Editing an antibody against a head-tail connector protein

The target is a head-tail connector protein from uncultured Alistipes sp.: MMETPTPAFVTLTQLKRQCNVDYDDDDETLLAMGAAAEDTVIRMTNRPVAELVEAGDGRLPASLAQAVLILAGGFYAKREPDATLADVEWLIRPWQAI

The starting antibody Fv, with heavy (HC) and light (LC) chains each numbered sequentially: VH: QVQLVQSGAEVKKPGSSVKVSCKASGGSSDDYGPSWVRQAPGQGLEWMGGIDLLDGITNYAQKFQGRVTITADESTSTAYMELSSLRSEDTAVYYCARELPDTNVFQFWGQGTLVTVSS VL: DIVMTQSPDSLAVSLGERATINCKSSQSLLNPRYQSNRLAWYQQKPGQPPKLLIYWASIRRSGVPDRFSGSGSGTDFTLTISSLQAEDVAVYYCQQTLSTHRTFGQGTKVEIK

This is the structural model for those sequences.
């Protein structure tokens, strides 16, 4: 069976903190929304993931990680896209390829 | 900058147990799942197991399943590895290593703890 | 468990020459999420703990000299030292990081010829 998609860079703890969740019932939902937000943010940079990870010395750069958390929080708050890409674009823009 | 400091060398008799500690200092990290790697004299690296602080799950190499217990005390930033039913072939340097959760690599290593098992 | 096999077991190379170390895995290390090959390379000098050199097969850790490079994908990987220096005498290990049960290659000792 396929398991719930899991983000590569943000953690369940970070997602729960972002969404102000202190119980476990939504863990699968939070992970799925985190993974979706992560893919969206990384795609917006138009850079290979390897370049981003190299720049962060083995981690996703902090502004991108924050953008992922904000976007996932918007998804979670209404179970639909609440945060727009415009809400996080300023965090991503420094990492976009020219 | 994170530093990992391990407890000192130990000499043990066959059949006994050893518990090695690994204290992290410096930097700040919410996710710190030490792995334990050993190296017998003149031999290669052997992963023993680790703990995933994201979900609290421990994983052990099949060879050590049932003899190794890995724990962590987040309040003191200290991890422990206990190996029971010691044999002479357990003589090795035992390393703790800190894994970066993003890439799952061992970026930081302790200084190593020599455990000698002899009668 | 994923078996990691290095070749050669030892290698003697003249100063300034190229050293090439191979690592094979018993199954693909490609994670389809971001097309990342979950393989790391470590250097270990006598009396020291291992030091991370390369991760995700080809990404050099910050501070690692440019002469070290990693390549390969799937099951076949290579560590290359383009111009061997005296301080590069060490044992090199590959490690797969795809499975939670981490496994290392047996190591390759690099010496000066």
């Amino acid at each position: 069976m396929m398991e719930t998609p899991t983000p590569a860079f943000v953690t369940l703890t970070q997602l729960k903190r972002q969404c102000n969740v202190d119980y476990d019932d939504d863990d699968e939902t939070l992970l799925a929304m985190g993974a979706a937000a992560e893919d969206t943010v990384i795609r917006m940079t138009n850079r290979p993931v390897a370049e981003l990870v190299e720049a962060g010395d083995g981690r996703l750069p902090a502004s991108l990680a924050q953008a992922v958390l904000i976007l996932a929080g918007g998804f979670y708050a209404k179970r639909e896209p609440d945060a727009t890409l415009a809400d996080v674009e300023w965090l991503i823009r420094p990492w976009q390829a020219i | 900058q994170v530093q990992l400091v391990q407890s000192g060398a130990e000499v043990k008799k066959p059949g006994s147990s050893v518990k090695v500690s690994c204290k992290a200092s410096g930097g700040s990290s919410d996710d710190y799942g030490p792995s334990w790697v050993r190296q017998a004299p003149g031999q290669g690296l052997e992963w023993m197991g680790g703990i995933d602080l994201l979900d609290g799950i421990t994983n052990y190499a099949q060879k050590f399943q049932g003899r190794v217990t890995i724990t962590a005390d987040e309040s003191t930033s200290t991890a422990y590895m206990e190996l029971s039913s010691l044999r002479s072939e357990d003589t090795a340097v035992y390393y703790c290593a800190r894994e970066l959760p993003d890439t799952n690599v061992f970026q930081f290593w302790g200084q190593g703890t020599l455990v000698t098992v002899s009668s | 468990d994923i078996v990691m096999t290095q070749s050669p077991d030892s290698l003697a190379v003249s100063l300034g020459e190229r050293a090439t170390i191979n690592c094979k895995s018993s199954q693909s290390l490609l994670n389809p999420r971001y097309q990342s090959n979950r393989l790391a390379w470590y250097q270990q000098k006598p009396g020291q703990p291992p030091k991370l050199l390369i991760y995700w097969a080809s990404i050099r850790r910050s501070g690692v000299p440019d002469r070290f490079s990693g390549s390969g994908s799937g099951t076949d990987f290579t560590l290359t030292i383009s111009s061997l220096q005296a301080e590069d005498v060490a044992v090199y290990y590959c490690q797969q990081t795809l499975s939670t049960h981490r496994t290392f290659g047996q190591g390759t000792k690099v010496e000066i010829k």

Nothing here is measured in a lab: every structure and outcome is a computed prediction.

Q: Is predicted binding lost with HC Thr103→Asp, LC Ile59→Met and LC Ser62→Gln?

A: Yes, it declines, so the start remains the parent sequence, the best design so far. There, HC Thr103 hydrogen-bonds to the backbone of target Gly58, LC Ile59 rests against target Ala50 and Glu54, and LC Ser62 meets target Asp57. The mutant has no reliable pose. An added acid near Asp57 may be unwelcome, but no edit is tested alone.

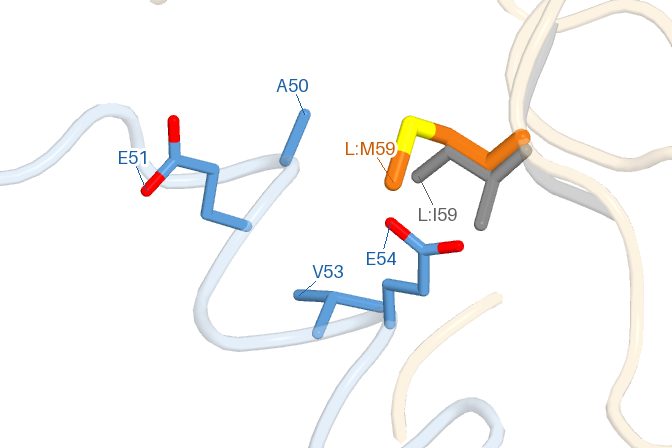
LC Ile59→Met overlaid on the parent pose near target Ala50, Val53 and Glu54, with the old side chain gray, the new one orange and target residues blue. In every panel, a dashed line is a polar contact in that particular model; the text counts only contacts that most of the models share.

Q: How does a mutant with HC Leu54→Tyr, LC Arg33→Lys and LC Tyr34→Arg stack up against the parent sequence?

A: Behind it in predicted binding. HC Leu54 originally touches target Thr11, and LC Arg33 pairs with target Glu38 and Asp39. LC Tyr34 hydrogen-bonds to those acids while lying against Ala8, Phe9, Ile42 and Val49. The new pose is uncertain, but arginine seems a poor substitute for a ring on this greasy patch.

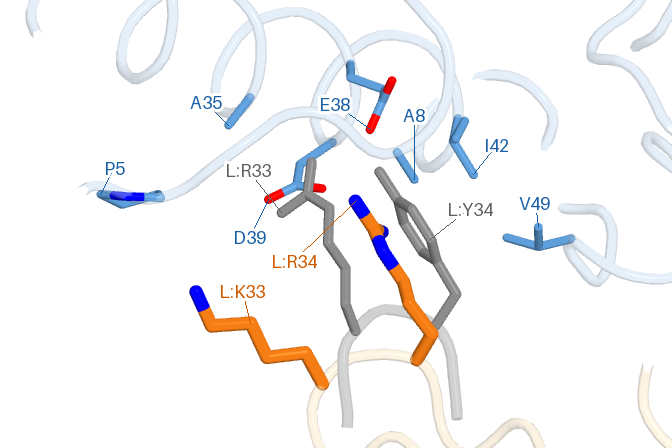
LC Tyr34→Arg and Arg33→Lys overlaid on the parent pose near target Glu38, Asp39 and Ile42.

Q: If the parent sequence acquires HC Pro101→Trp, HC Gln107→His and LC Tyr34→Ile, which way would binding move?

A: Downward, the prediction says, with no dependable pose. The two original HC residues only graze the target, Pro101 at Ala8 and Arg59, and Gln107 at Asp57. Isoleucine keeps LC position 34 hydrophobic but lacks tyrosine's flat ring and hydroxyl, which may matter, as may tryptophan's bulk.

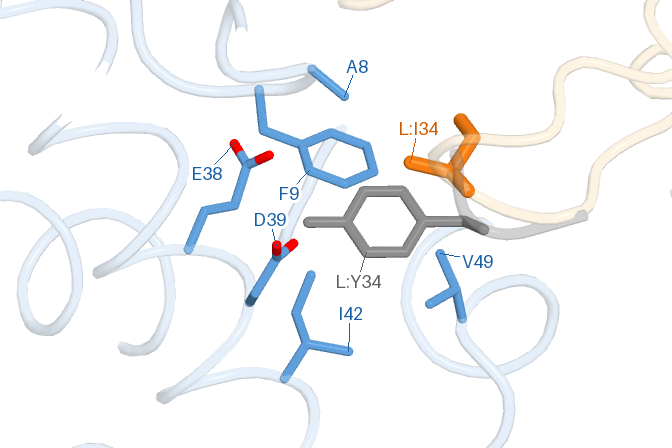
LC Tyr34→Ile overlaid on the parent pose near target Phe9, Ile42 and Val49.

Q: How does predicted binding shift, if at all, with HC Pro101→Gln, HC Thr103→His and LC Trp56→Leu?

A: It shifts downward. In the parent sequence, LC Trp56 in CDR-L2 covers target Phe9, Val49 and Val53. Leucine offers less surface, and histidine may crowd the spot where HC Thr103 meets target Gly58. Without a trustworthy pose, both ideas remain guesses.

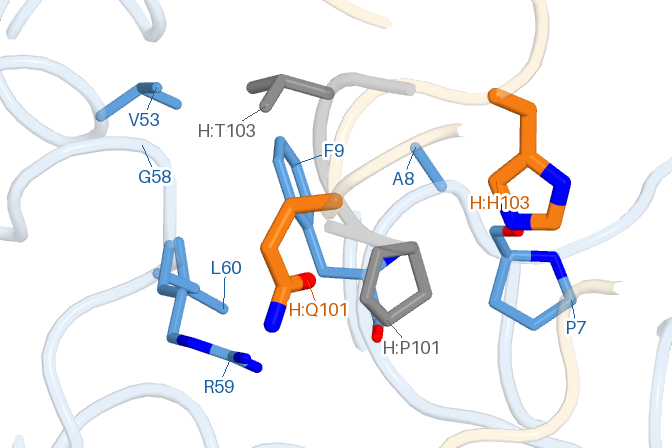
HC Pro101→Gln and Thr103→His near target Phe9, Gly58 and Arg59.

Q: Is a mutant with HC Leu54→Thr, HC Pro101→Val and HC Gln107→Arg predicted to bind worse than the parent sequence?

A: No, better, and all three edits carry forward. HC position 54 moves its contact from target Thr11 to Thr13, while HC Val101 in CDR-H3 settles against Thr11. HC Arg107 turns a glancing contact with target Asp57 into a salt bridge. Compact packing and complementary charge could both contribute.

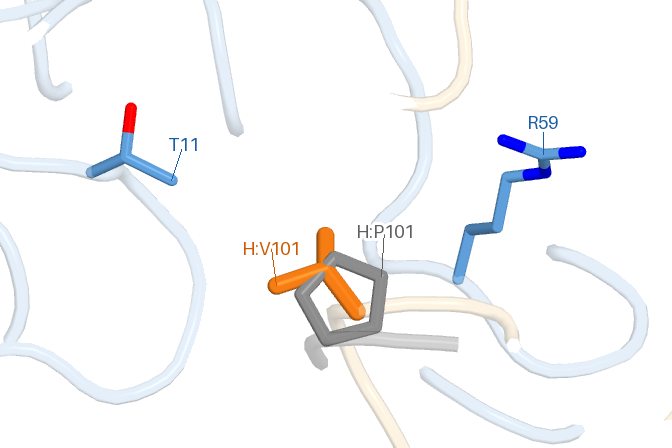
HC Pro101→Val near target Thr11 and Arg59.

Q: What is the expected outcome of HC Thr54→Ile, HC Asp102→Glu and LC Ser62→Arg?

A: Binding is likely impaired relative to the new parent sequence. HC Ile54 only brushes target Thr13, where threonine packed. HC Glu102 gains a salt bridge to target Arg59 but drops aspartate's hydrogen bond to the Leu60 backbone. LC Arg62 keeps the contacts with target Asp57 and adds a bond to the Ala55 backbone. The new polar contacts apparently fail to make up for the close fit of the shorter side chains.

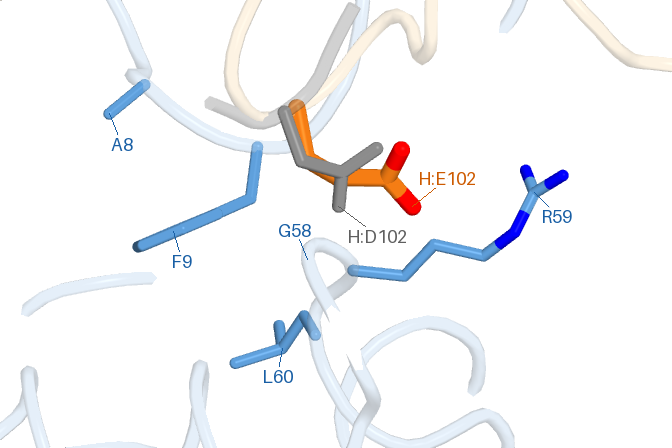
HC Asp102→Glu near target Phe9, Arg59 and Leu60.

Q: Is predicted binding lost with HC Arg107→Lys, LC Tyr34→His and LC Ile59→Phe?

A: Yes, it declines sharply, and no convincing pose emerges. HC Lys107 keeps the charge that paired with target Asp57. Histidine, however, is smaller and more polar than LC Tyr34, so it may cover target Phe9, Ile42 and Val49 poorly. LC Phe59 also adds bulk beside the helix bearing target Ala50 and Glu54.

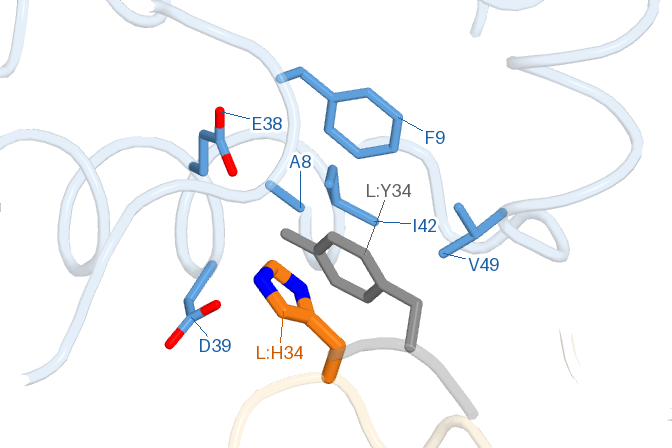
LC Tyr34→His near target Phe9, Ile42 and Val49.

Q: How does a mutant with HC Asp30→Val, HC Asp31→Arg and LC Ile59→Leu stack up against the parent sequence?

A: Far behind it in predicted binding, with its pose unresolved. The parent's CDR-H1 aspartates make only faint contact, HC Asp30 with target Arg59 and HC Asp31 with Thr11 and Gln14, and the LC edit is conservative. These contacts explain little, though making the loop more positive near target Arg59 could be costly.

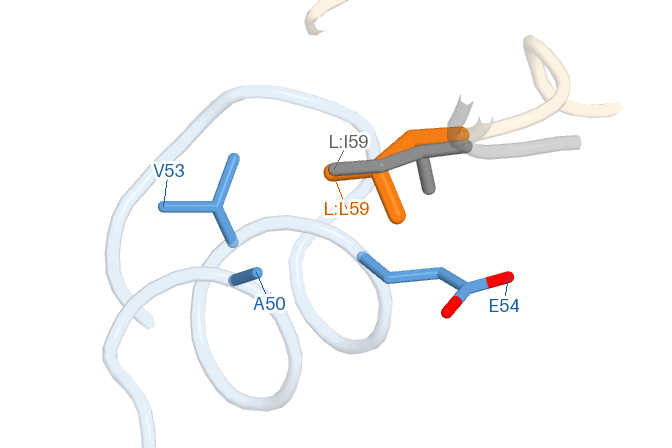
LC Ile59→Leu near target Ala50, Val53 and Glu54.

Q: If the parent sequence acquires HC Asp30→Ala, LC Arg33→Phe and LC Tyr55→His, which way would binding move?

A: Steeply downward, in the prediction, and the placement is unreliable. Phenylalanine cannot reproduce the salt bridges from LC Arg33 to target Glu38 and Asp39. The framework residue LC Tyr55 lies against target Val53 and Gly58 and hydrogen-bonds to their backbones, which histidine may be too short to reach. HC position 30 also loses its charge.

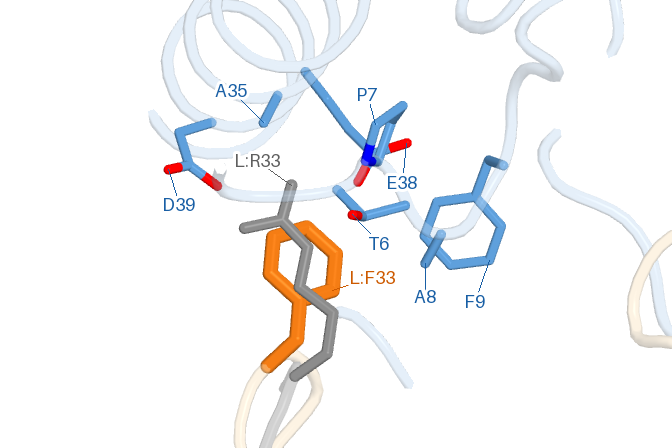
LC Arg33→Phe overlaid on the parent pose near target Ala35, Glu38 and Asp39.

Q: How does predicted binding shift, if at all, with LC Tyr34→Ser and LC Tyr55→Asn?

A: It drops a long way, leaving no credible pose. Small polar side chains replace two rings, one on the target's Phe9, Ile42 and Val49 patch and the other on Val53 and Gly58. Both can still hydrogen-bond, so lost reach and packing are plausible causes.

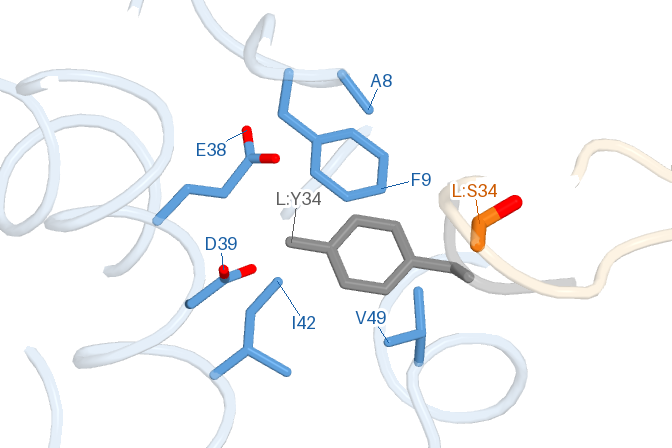
LC Tyr34→Ser overlaid on the parent pose near target Phe9, Ile42 and Val49.

Q: Is a mutant with HC Asp30→Gln, HC Thr103→Leu and LC Tyr34→Lys predicted to bind worse than the parent sequence?

A: Yes, much worse, and its pose is in doubt. HC Gln30 removes an acid near target Arg59, and HC Leu103 has no hydroxyl to offer the Gly58 backbone. LC Lys34 might suit target Glu38 and Asp39, but it gives the neighbouring hydrophobic residues no ring to rest against.

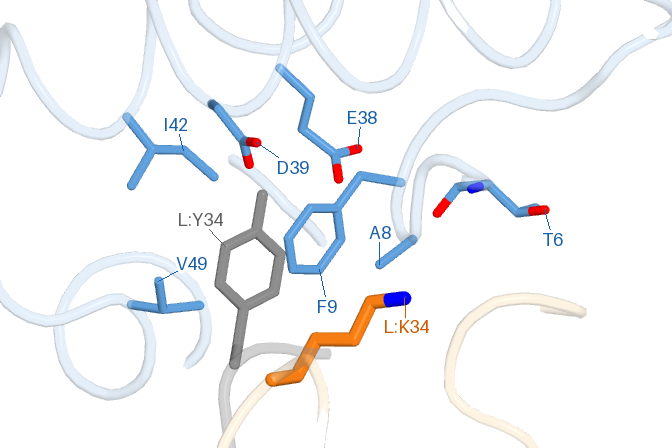
LC Tyr34→Lys overlaid on the parent pose near target Phe9, Glu38 and Asp39.

Q: What is the expected outcome of HC Leu100→Phe and LC Tyr34→Ser?

A: Binding is likely to be severely impaired, with no settled pose. HC Leu100 fits against target Gly58 and Arg59, where a ring may be too large. LC Ser34 again gives up tyrosine's broad contact. Every replacement of LC Tyr34 accompanies a decline, though always alongside other edits.

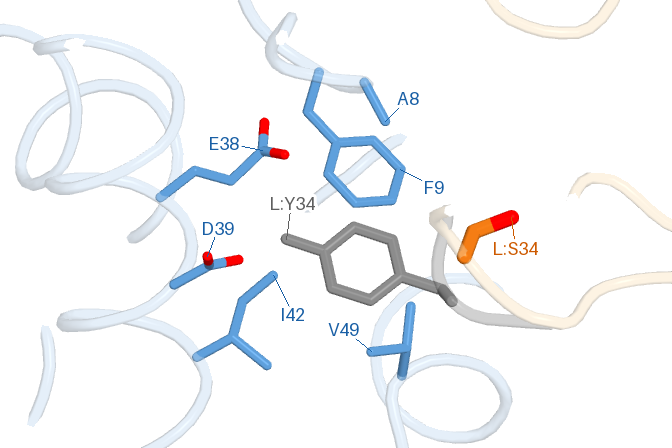
LC Tyr34→Ser overlaid on the parent pose near target Ala8, Phe9 and Ile42.

Q: Is predicted binding lost with HC Leu53→Pro, HC Asp102→Ser and LC Arg33→Lys?

A: No, it rises substantially, and all three edits join the parent sequence. HC Pro53 grazes target Thr11, where leucine had no steady contact. HC Ser102 stays on target Phe9, gives up packing on Arg59 and moves its hydrogen bond from the Leu60 backbone to that of Gly58. LC Lys33 keeps only the salt bridge to target Asp39. Lysine here also featured in an earlier decline, so it is not decisive by itself.

Elsewhere, HC Asp30 gains contacts with target Thr11 and Gln14, and HC Tyr32 bonds to Arg59. HC Thr103 loses its bond to target Gly58, and LC Tyr34 loses its Ala8 contact and Glu38 bond. A smaller residue at HC 102 may let the heavy-chain loops seat better.

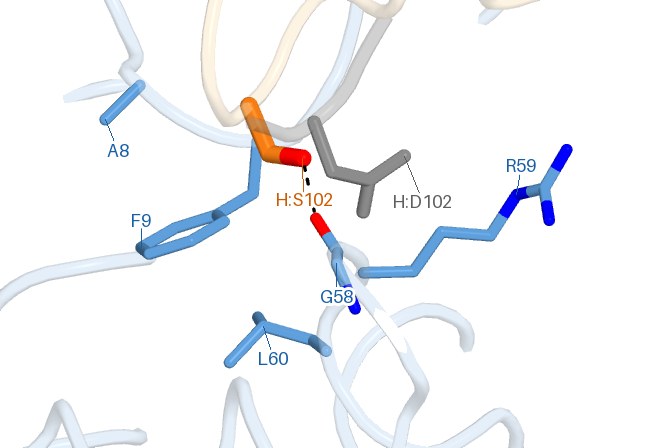
HC Asp102→Ser near target Phe9, Gly58 and Arg59.

Q: How does a mutant with HC Leu100→Tyr and HC Val101→Arg stack up against the parent sequence?

A: Far behind it in predicted binding. HC Tyr100 keeps leucine's contacts and adds a hydrogen bond to target Arg59. HC Arg101 stays on target Thr11 and bonds to the Val10 backbone, but loses valine's packing on Phe9. HC Asp30 also lets go of target Thr11 and Gln14. The larger side chains may disturb CDR-H1's seating, at a cost the added bonds do not repay.

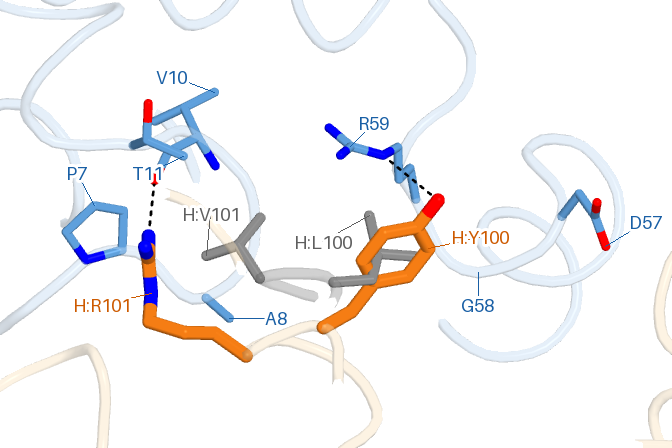
HC Val101→Arg and Leu100→Tyr near target Val10, Thr11 and Arg59.

Q: If the parent sequence acquires HC Tyr32→Glu and HC Asn104→Arg, which way would binding move?

A: Strongly upward, the prediction says, and both edits are kept. HC Glu32 replaces tyrosine's hydrogen bond and packing on target Arg59 with a salt bridge. HC position 104 has no steady target contact before or after. The gain comes even though HC Arg107 loses its bonds to target Asp57 and LC Tyr34 its bond to Asp39. The new charge pair is the likeliest cause, although HC Arg104 could act indirectly.

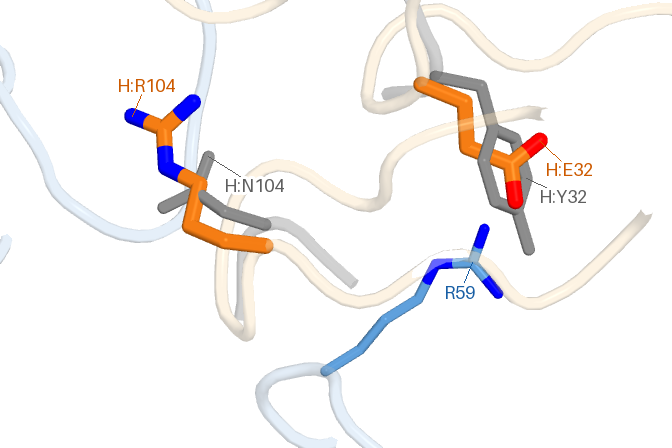
HC Tyr32→Glu and Asn104→Arg with target Arg59.

Q: How does predicted binding shift, if at all, with HC Asp30→Tyr, HC Val101→Met and LC Tyr55→Lys?

A: It falls steeply, and the pose becomes uncertain. In the parent sequence, HC Asp30 touches target Thr11, Thr13 and Gln14 and forms a salt bridge to Arg17 that tyrosine cannot make. Methionine may overfill HC Val101's place against target Phe9 and Thr11, and LC Lys55 removes the ring from target Gly58.

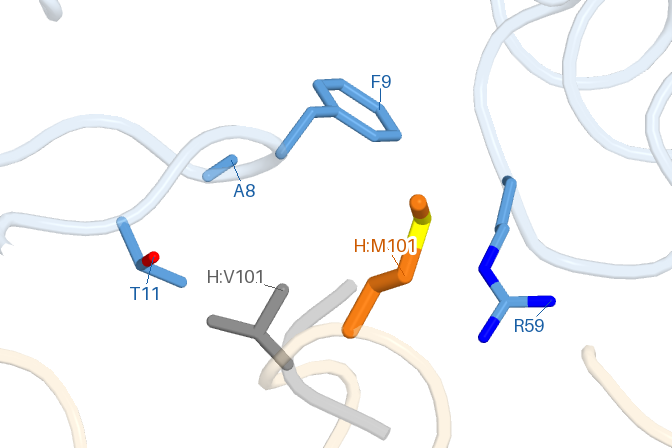
HC Val101→Met overlaid on the parent pose near target Phe9 and Thr11.

The best design overall carries HC Tyr32→Glu, Leu53→Pro, Leu54→Thr, Pro101→Val, Asp102→Ser, Asn104→Arg and Gln107→Arg, plus LC Arg33→Lys. It has a confidently modelled interface and is predicted to bind far better than the start: VH: QVQLVQSGAEVKKPGSSVKVSCKASGGSSDDEGPSWVRQAPGQGLEWMGGIDPTDGITNYAQKFQGRVTITADESTSTAYMELSSLRSEDTAVYYCARELVSTRVFRFWGQGTLVTVSS VL: DIVMTQSPDSLAVSLGERATINCKSSQSLLNPKYQSNRLAWYQQKPGQPPKLLIYWASIRRSGVPDRFSGSGSGTDFTLTISSLQAEDVAVYYCQQTLSTHRTFGQGTKVEIK

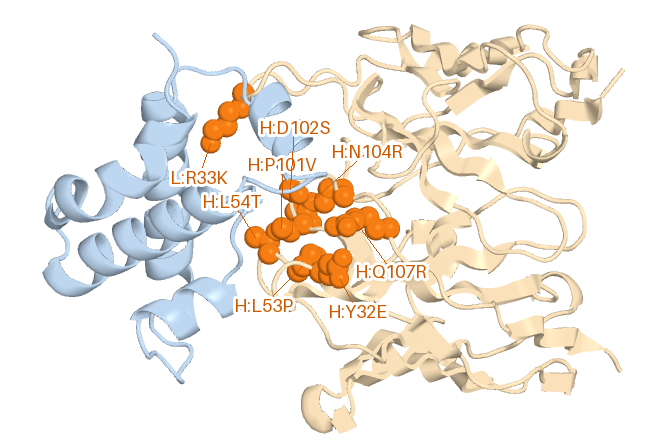
The final complex, with the target pale blue, the binder pale orange and side chains that differ from the start as orange spheres.

The predictions favor aromatic cover from the light chain: LC Tyr34 on target Phe9, Ile42 and Val49, LC Trp56 on Val49, Ala50 and Val53, and LC Tyr55 on Gly58. Beside them, LC Ile59 and Ser62 meet target Glu54 and Asp57. They also favor matched charges, with HC Asp30 facing target Arg17, HC Asp31 and Glu32 facing Arg59, and LC Lys33 facing Asp39. HC Arg107 is less clearly useful, since it ends up near the like-charged target Arg59.

Modest side chains are favored where the heavy chain meets the target's loops, with HC Leu100, Val101, Ser102 and Thr103 against Phe9, Thr11, Gly58 and Arg59. HC Thr54 adds a backbone hydrogen bond to target Leu12. Because the edits come in groups, these preferences are inferences. They argue against replacing the light-chain rings, removing the CDR-H1 acids, or enlarging the contacting CDR-H3 residues at HC 100 to 103, even when that adds a hydrogen bond or salt bridge.